The target is the C-type lectin domain of the natural killer cell antigen CD94 from the dog, Canis lupus familiaris: HQCNCYLFFDELKSWTESRDFCASQNSSLLHIQNRDELRFVSSSKYFYWIGVYYSKENGTWLWENGLALPQDLLQTIQTFDTKKCVIYSSSHSVLDVSCEDKSRFICK

The starting design is an 88-residue minibinder: GPETPEEFFAAVARSRPSEVLQRLRRFVRDLGAGPPLSRREALRLAREIYRRVSRVVGNPKIVDAIIYYAFSDNPPLMDAYEEMKREQ

Here is the predicted structure of the unmutated complex.
């Protein structure tokens, strides 16, 4: 049995590079399932890539693993540019930024 | 050469809110490639950046997120911004 472990990476990578790295480790970019997880994850000063994408098929943002977004997160990011990627900080909420930006990331 | 603060502020004033983060991040990155800012210079610049970005973006929470993201790899500006916030 494997535990659900968070792996924090300070090496800056693009969103796609980060996703592919997590996949190579039999993990995925961070998906946040509930409010307690939000409080646990990350320092107050850093932003991390999260594994959210815009699904043209469903007309909405989804976690890459198919799990539903928390309602308040979805409400916030539903106005984001669908061609951009999303970074997260527990202290500073979310931003849409170019997917080519280099940022820290978390694999789960 | 590198964009001066005056040129940056003029460009921000003409920018759409969605363009501000990318523009600020580039400006801050270029500052990091130059001579280190003194504490006084960093405070003056952080206050002006906050003021000018706030005029375009409006929402204080989004302004804060933009600045923290852009300043994350420039310790003098990050420290200055946090000092500035404590004074408020």
């Amino acid at each position: 049995h494997q535990c659900n472990c968070y792996l924090f990476f300070d090496e800056l990578k693009s969103w796609t590079e980060s996703r592919d790295f997590c996949a190579s480790q039999n993990s995925s970019l961070l998906h946040i399932q509930n409010r307690d997880e939000l409080r646990f994850v990350s320092s107050s000063k850093y932003f991390y890539w999260i594994g959210v994408y815009y699904s043209k098929e469903n007309g909405t943002w989804l976690w890459e693993n198919g799990l539903a977004l928390p309602q308040d997160l979805l409400q916030t990011i539903q106005t984001f540019d669908t061609k951009k990627c999303v970074i997260y900080s527990s202290s500073h909420s979310v931003l849409d930024v170019s997917c080519e930006d280099k940022s820290r990331f978390i694999c789960k | 050469g590198p964009e001066t603060p005056e040129e940056f502020f003029a460009a921000v004033a003409r920018s759409r809110p969605s363009e501000v983060l990318q523009r600020l991040r580039r400006f801050v990155r270029d500052l990091g490639a130059g001579p280190p800012l003194s504490r006084r210079e960093a405070l003056r610049l952080a206050r002006e950046i906050y003021r000018r970005v706030s005029r375009v973006v409006g929402n204080p929470k989004i302004v804060d997120a933009i600045i923290y993201y852009a300043f994350s790899d420039n310790p003098p500006l990050m420290d200055a911004y946090e000092e500035m916030k404590r004074e408020q």

The site on CD94 combines a hydrophobic patch, formed by strand residues I87, L95 and V97 and loop residues Y46 and F47, with polar and charged groups that include S91, S93, D96, D101 and R104. The binder meets it mainly through helices 2 and 4. At the start, binder A65 and Y69 rest on the patch, D64 and Y68 contact target H92, and binder R25 pairs with target D101. All structures and outcomes described here are computed, and none is measured.

The first variant carries two swaps, I to R at position 62 and Y to E at position 68. Its predicted binding strength is higher than that of the starting design. In binder helix 4, I62 has no stable partner, whereas R62 forms a salt bridge with target D96. Position 68 leaves target H92 to lie against F47 and hydrogen bond to S91. Either change could supply the gain, and both are carried into the baseline, the best design so far.

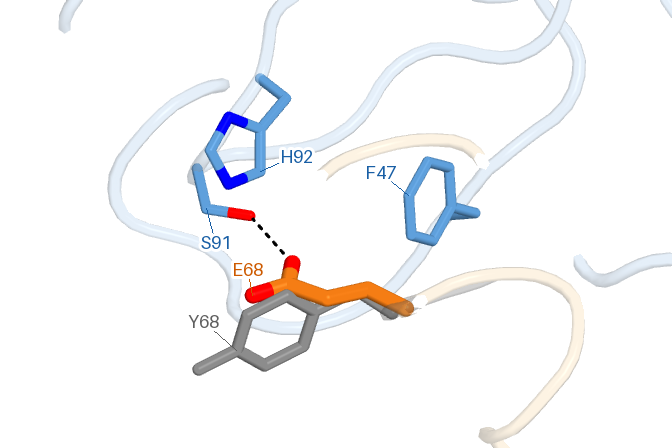
Y to E at position 68, with the old side chain in gray, the new one in orange and target F47, S91 and H92 in blue. Throughout, dashed lines are the polar contacts of just the one model drawn; some don't hold up in repeat predictions, and the text doesn't count them.

Under R to K at position 62 and E to K at position 68, modelled affinity holds about steady. Binder K62 only grazes target L95 and lacks the bridge to D96, while binder K68 keeps target F47 but loses the hydrogen bond to S91. The contacts do not explain why these losses cost so little. The baseline is retained.

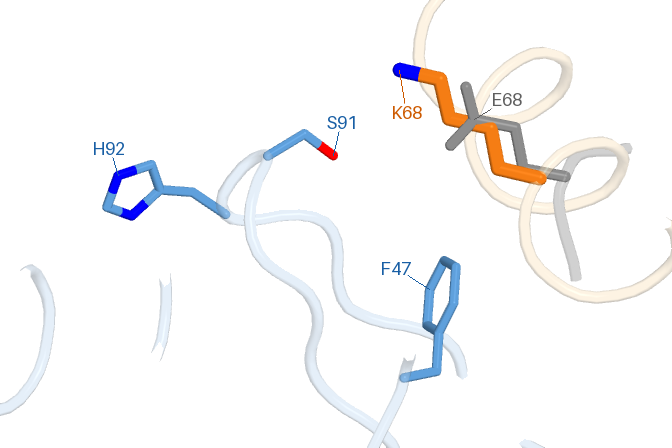
E to K at position 68, with target F47, S91 and H92.

Introducing K to R at position 61 and E to F at position 68 keeps predicted affinity roughly where it is. Neither side chain at 61 engages CD94 steadily, and binder F68 trades target F47 and S91 for packing against H92. Position 68 thus appears to accept quite different chemistries. Neither swap is kept.

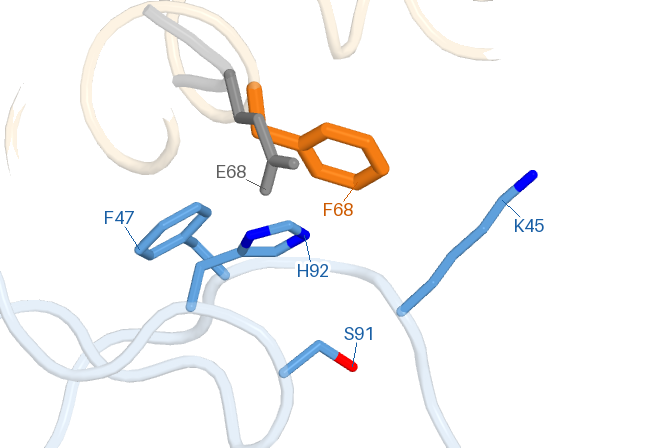
E to F at position 68, with target K45, F47, S91 and H92.

Introducing K to N at position 61 is expected to leave binding essentially intact. This helix 4 position has no lasting target contact before or after, which probably explains why its charge is dispensable. The baseline keeps K61.

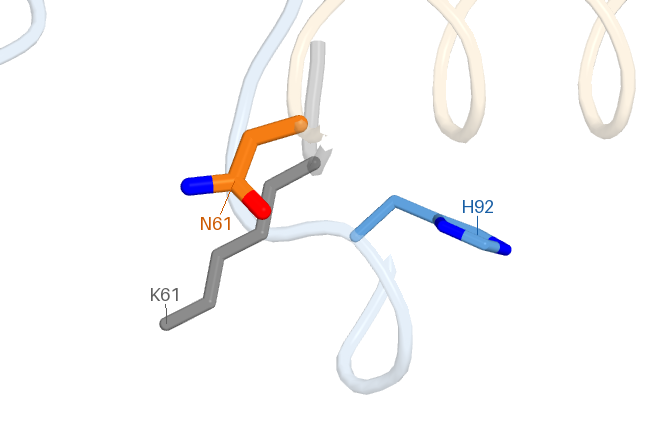
K to N at position 61, with target H92.

Computed binding strength for the variant with L to I at position 21 is higher than for the baseline. Both side chains reach from helix 2 to target L95 and V97, so the contacts alone do not account for the gain. Isoleucine branches closer to the backbone and may fit this hydrophobic surface more snugly. I21 joins the baseline.

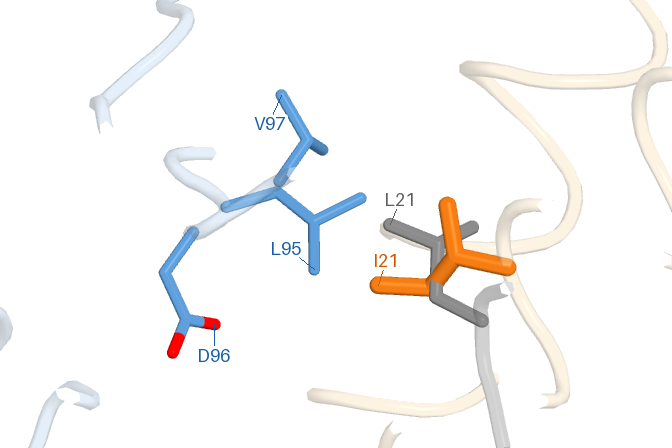
L to I at position 21, with target L95, D96 and V97.

Under D to R at position 73, predicted affinity falls sharply. D73, in a binder loop, forms a salt bridge with target R104; arginine instead hydrogen bonds to the backbone of target K102. Binder I21 also loses target V97, I66 loses target L95, and Y69 loses its hydrogen bond to target S103. Placing a positive charge near R104 plausibly unsettles the wider interface, and D73 stays.

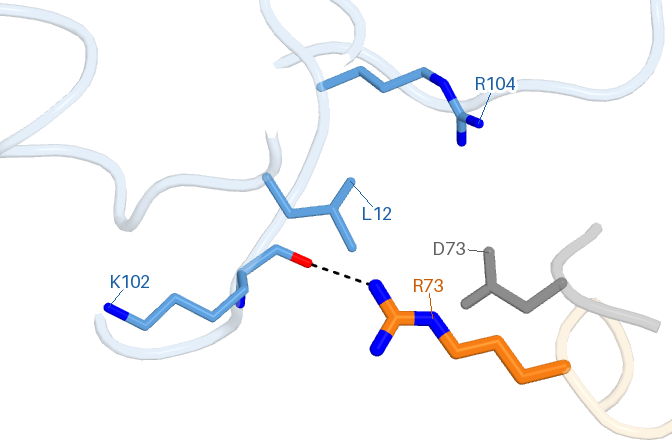
D to R at position 73, with target L12, K102 and R104.

Introducing I to M at position 21 lowers the binder's modelled affinity. Methionine retains target V97 but not L95, suggesting that a long, flexible chain covers the pair less well than a compact, branched one. New contacts from binder R25 to target D101 and from binder R29 to the backbone of target K102 do not compensate. I21 is retained.

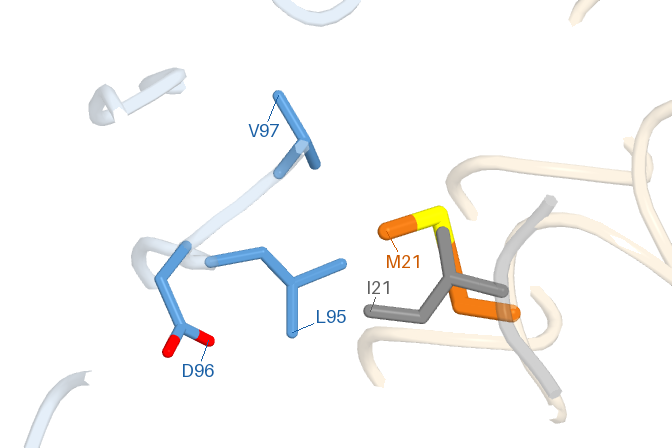
I to M at position 21, with target L95, D96 and V97.

Introducing Y to L at position 69 is predicted to weaken binding. From helix 4, binder Y69 lies against target F47, I87, L95 and V97 and hydrogen bonds to D101 and S103. Leucine keeps F47, I87 and L95 but gives up the rest, although binder R25 picks up target S103. A flat aromatic ring may fill this space better than an aliphatic chain, and the baseline keeps tyrosine.

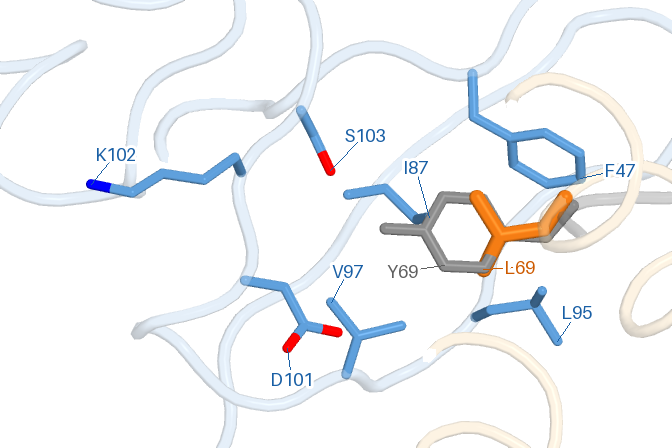
Y to L at position 69, with target F47, I87, L95, V97, D101 and S103.

Predicted binding strength for the variant with Y to P at position 69 is far lower than for the baseline. No reliable bound arrangement emerges, so new contacts cannot be assigned. Proline removes the aromatic ring and lacks the backbone NH that normally supports a helix, so it probably distorts helix 4 as well. The swap is dropped.

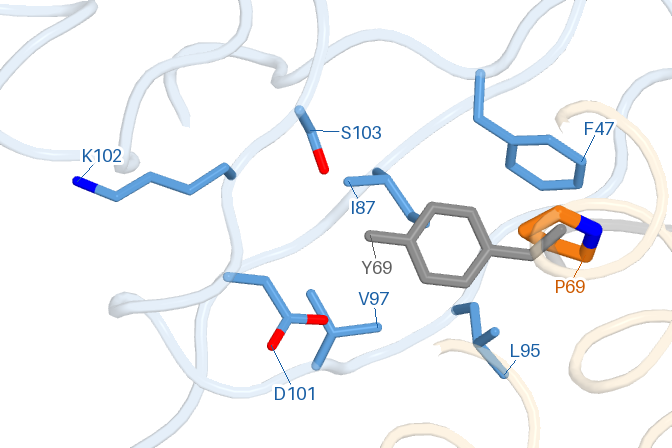
Y to P at position 69, overlaid on the baseline pose, with target F47, I87, L95, V97 and D101.

Under D to Y at position 64 and Y to L at position 69, computed affinity goes down. Binder D64, in helix 4, only brushes target S93, and Y64 finds no steady partner. L69 again lacks tyrosine's contacts with target V97, D101 and S103, while binder R25 and R29 gain hydrogen bonds. The result resembles that of L69 alone, with no sign of rescue by Y64, and neither swap is kept.

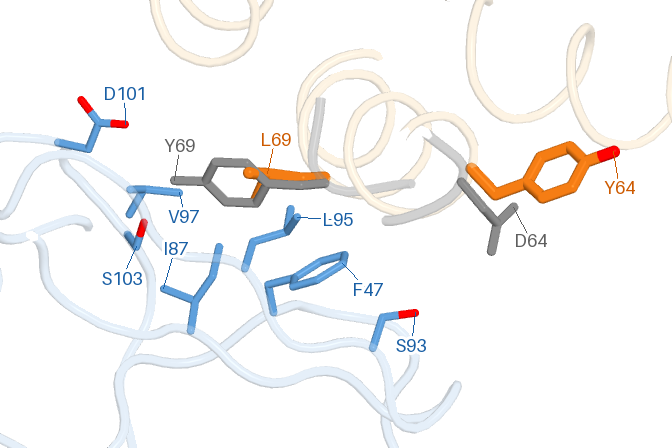
Y to L at position 69 and D to Y at position 64, with target F47, I87, S93, L95 and V97.

Introducing S to Y at position 18 and R to D at position 25 greatly lowers predicted affinity. Both lie in helix 2. Position 18 skims target K84 either way, but D25 loses arginine's salt bridge to target D101 and its hydrogen bond to the K102 backbone. Binder Y69 loses its hydrogen bonds and I21 leaves target V97, while binder M78 and D79 gain target K45. Repulsion between D25 and target D101 is a likely contributor, though the swaps are not separated. The baseline stands.

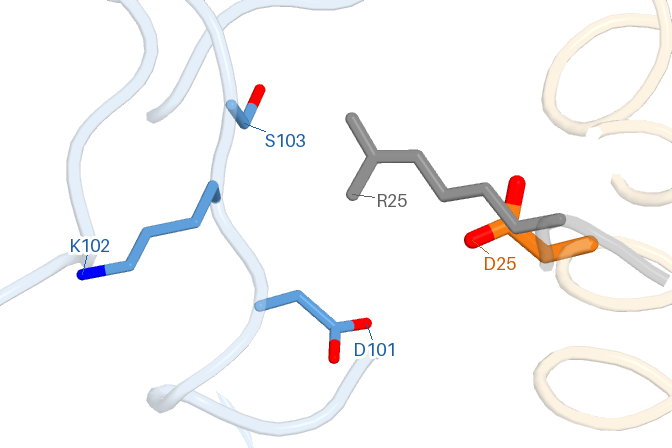
R to D at position 25, with target D101, K102 and S103.

Introducing R to Q at position 62 is expected to reduce binding severely. Binder R62 rests on target L95 and pairs with D96, whereas glutamine turns to target Q78; binder Y69 also loses its bond to target S103. Since the earlier variant containing K62 holds level without the bridge, positive charge here may matter more than that exact pairing. R62 remains.

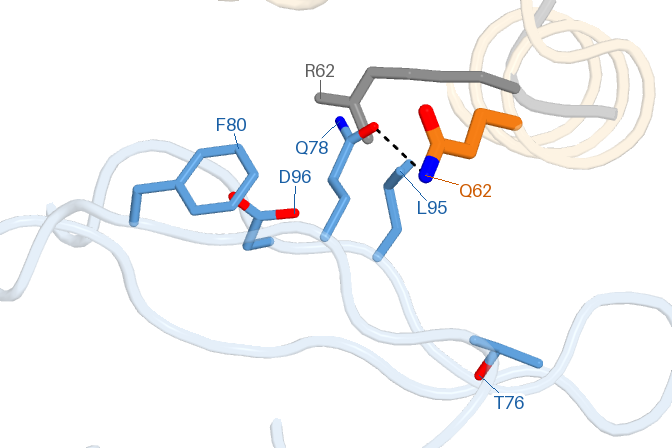
R to Q at position 62, with target Q78, L95 and D96.

Modelled binding strength for the variant with S to Q at position 72 is far higher than for the baseline. In binder helix 4, serine scarcely reaches target Y46. Glutamine lies against both Y46 and F47 and hydrogen bonds to the F47 backbone. Its length and amide tip apparently secure this target loop, outweighing the lost bond between binder Y69 and target S103. Q72 enters the baseline.

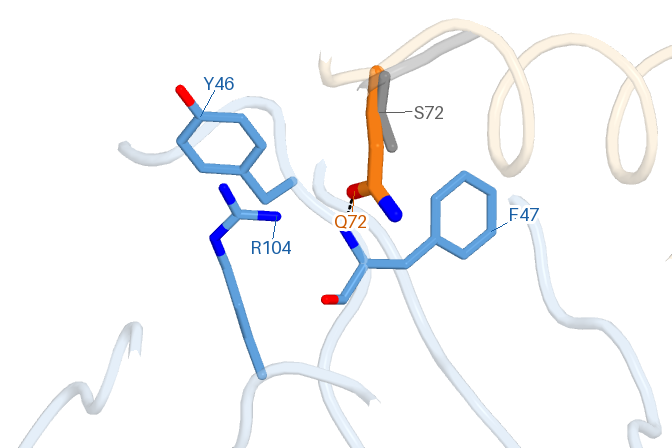
S to Q at position 72, with target Y46, F47 and R104.

Under Q to F at position 72, predicted affinity drops steeply. Phenylalanine still contacts target Y46 and F47, but its side chain cannot make the backbone hydrogen bond, and binder E68 loses its bond to target S93. Glutamine's advantage therefore seems to depend on its polar tip, even beside aromatic neighbours. Q72 is kept.

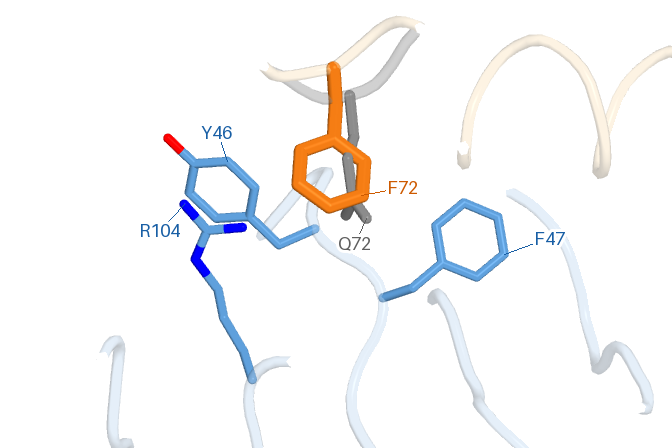
Q to F at position 72, with target Y46, F47 and R104.

Introducing R to S at position 25 and Y to V at position 69 greatly reduces computed affinity. Binder S25 reaches neither D101 nor K102 on the target. V69 holds target F47, I87 and L95 but loses V97 and D101, and binder I21 also leaves V97. Both shorter side chains abandon target D101, and the loss cannot be assigned to either alone. Neither is retained.

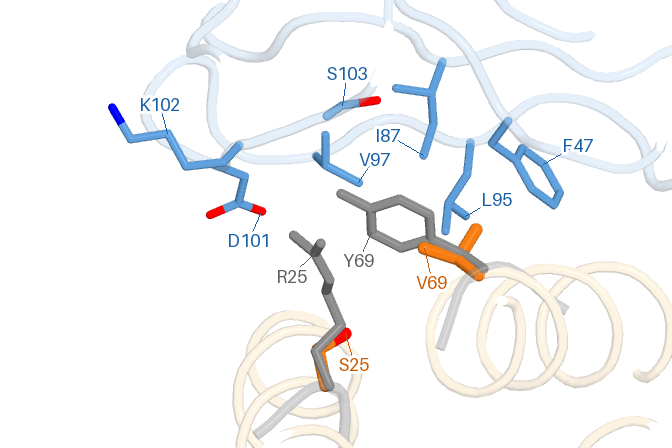
Y to V at position 69 and R to S at position 25, with target F47, I87, L95, V97, D101 and K102.

Introducing Y to L at position 69 and D to L at position 73 is predicted to weaken binding severely. L69 contacts only F47 and I87 on the target, and L73 exchanges the bridge to target R104 for a glancing contact with L12. Binder A65 and E68 gain target H92, E68 leaves target F47 and S91, and I21 leaves target L95. The drop exceeds that for L69 alone on the earlier baseline, consistent with a role for the acid at 73. The baseline is unchanged.

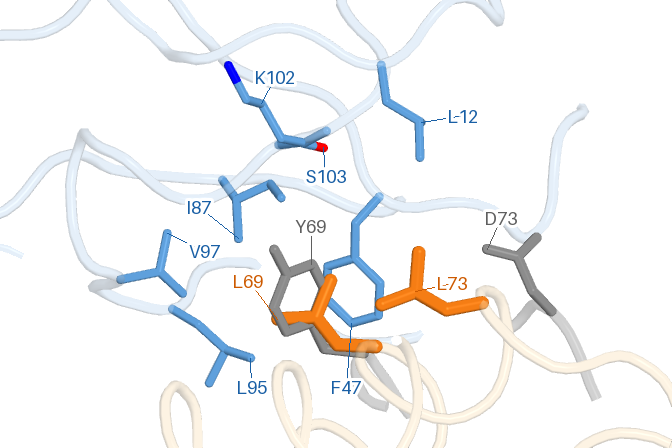
Y to L at position 69 and D to L at position 73, with target L12, F47, I87 and L95.

Predicted binding strength for the variant with R to I at position 62 and A to L at position 65 is lower than for the baseline. I62 trades target L95 and D96 for Q78. Nearby in helix 4, A65 touches only target L95, whereas leucine adds F47, Q78 and S93. However, binder E68 loses its hydrogen bonds and Y69 leaves target L95. Lost charge, crowding or both may be responsible, and the swaps are dropped.

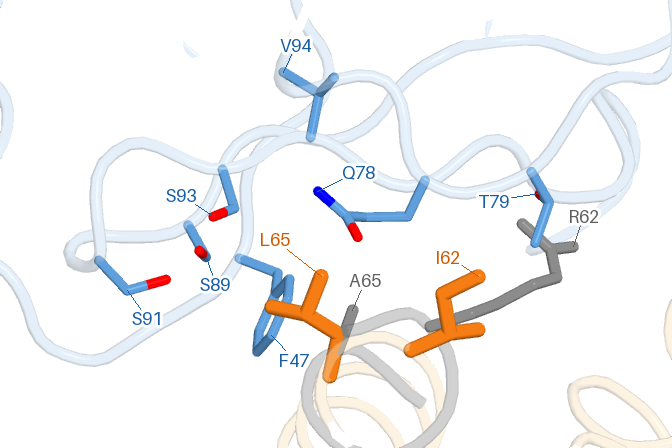
A to L at position 65 and R to I at position 62, with target F47, Q78, S91 and S93.

Under Y to H at position 69, modelled affinity stays about level. Histidine keeps target F47, I87 and L95 but loses V97 and the hydrogen bond to D101; binder I21 and R62 also lose some packing. Leucine has the same partners yet fares worse, so the contacts do not explain the difference. The flat ring may matter more than the hydroxyl. The baseline keeps Y69.

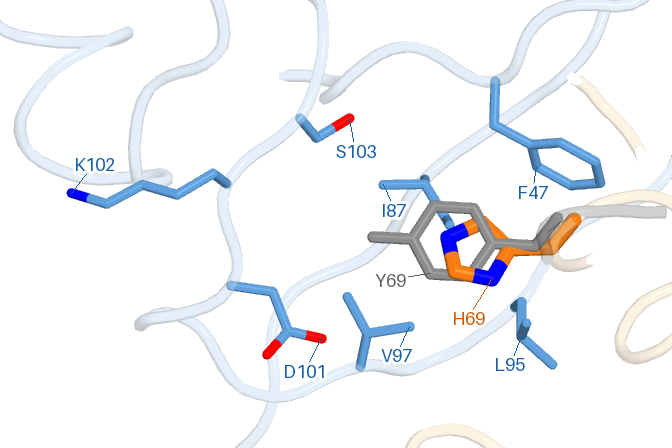
Y to H at position 69, with target F47, I87, L95, V97 and D101.

The best design overall combines L to I at position 21, I to R at position 62, Y to E at position 68 and S to Q at position 72. It has a confidently modelled interface and is predicted to bind far better than the start.

Its sequence is: GPETPEEFFAAVARSRPSEVIQRLRRFVRDLGAGPPLSRREALRLAREIYRRVSRVVGNPKRVDAIIEYAFQDNPPLMDAYEEMKREQ

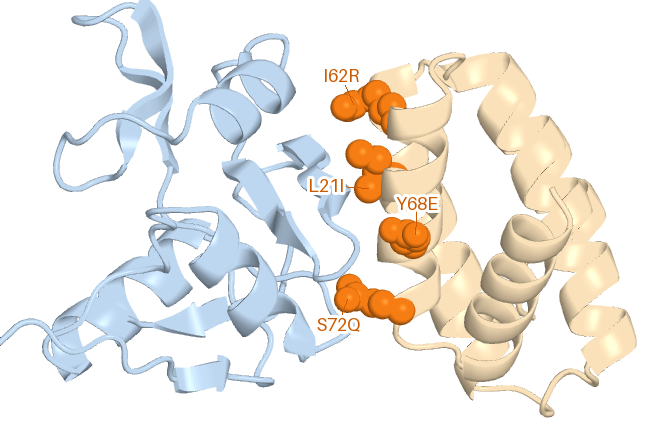
The final complex, with the target in pale blue, the binder in pale orange and side chains that differ from the start as orange spheres.

The predictions favor a binder that covers the hydrophobic patch of CD94 and matches the polar groups around it. On the patch, they favor an aromatic ring, tyrosine or histidine, at binder position 69, and isoleucine at 21 against target L95 and V97, with binder A65 and I66 also covering L95. At position 72 they favor glutamine, which can both pack against the target loop and hydrogen bond to the F47 backbone. Around these, they favor a positive residue at 62 near target D96, an acid at 73 facing target R104 and, on the evidence of paired swaps, arginine at 25 facing target D101. Binder positions 61 and 68 appear more permissive.

The changes to avoid, by the same predictions, are removing or reversing the charges at binder positions 25, 62 and 73, placing proline or an aliphatic chain at 69, and using methionine at 21 or phenylalanine at 72.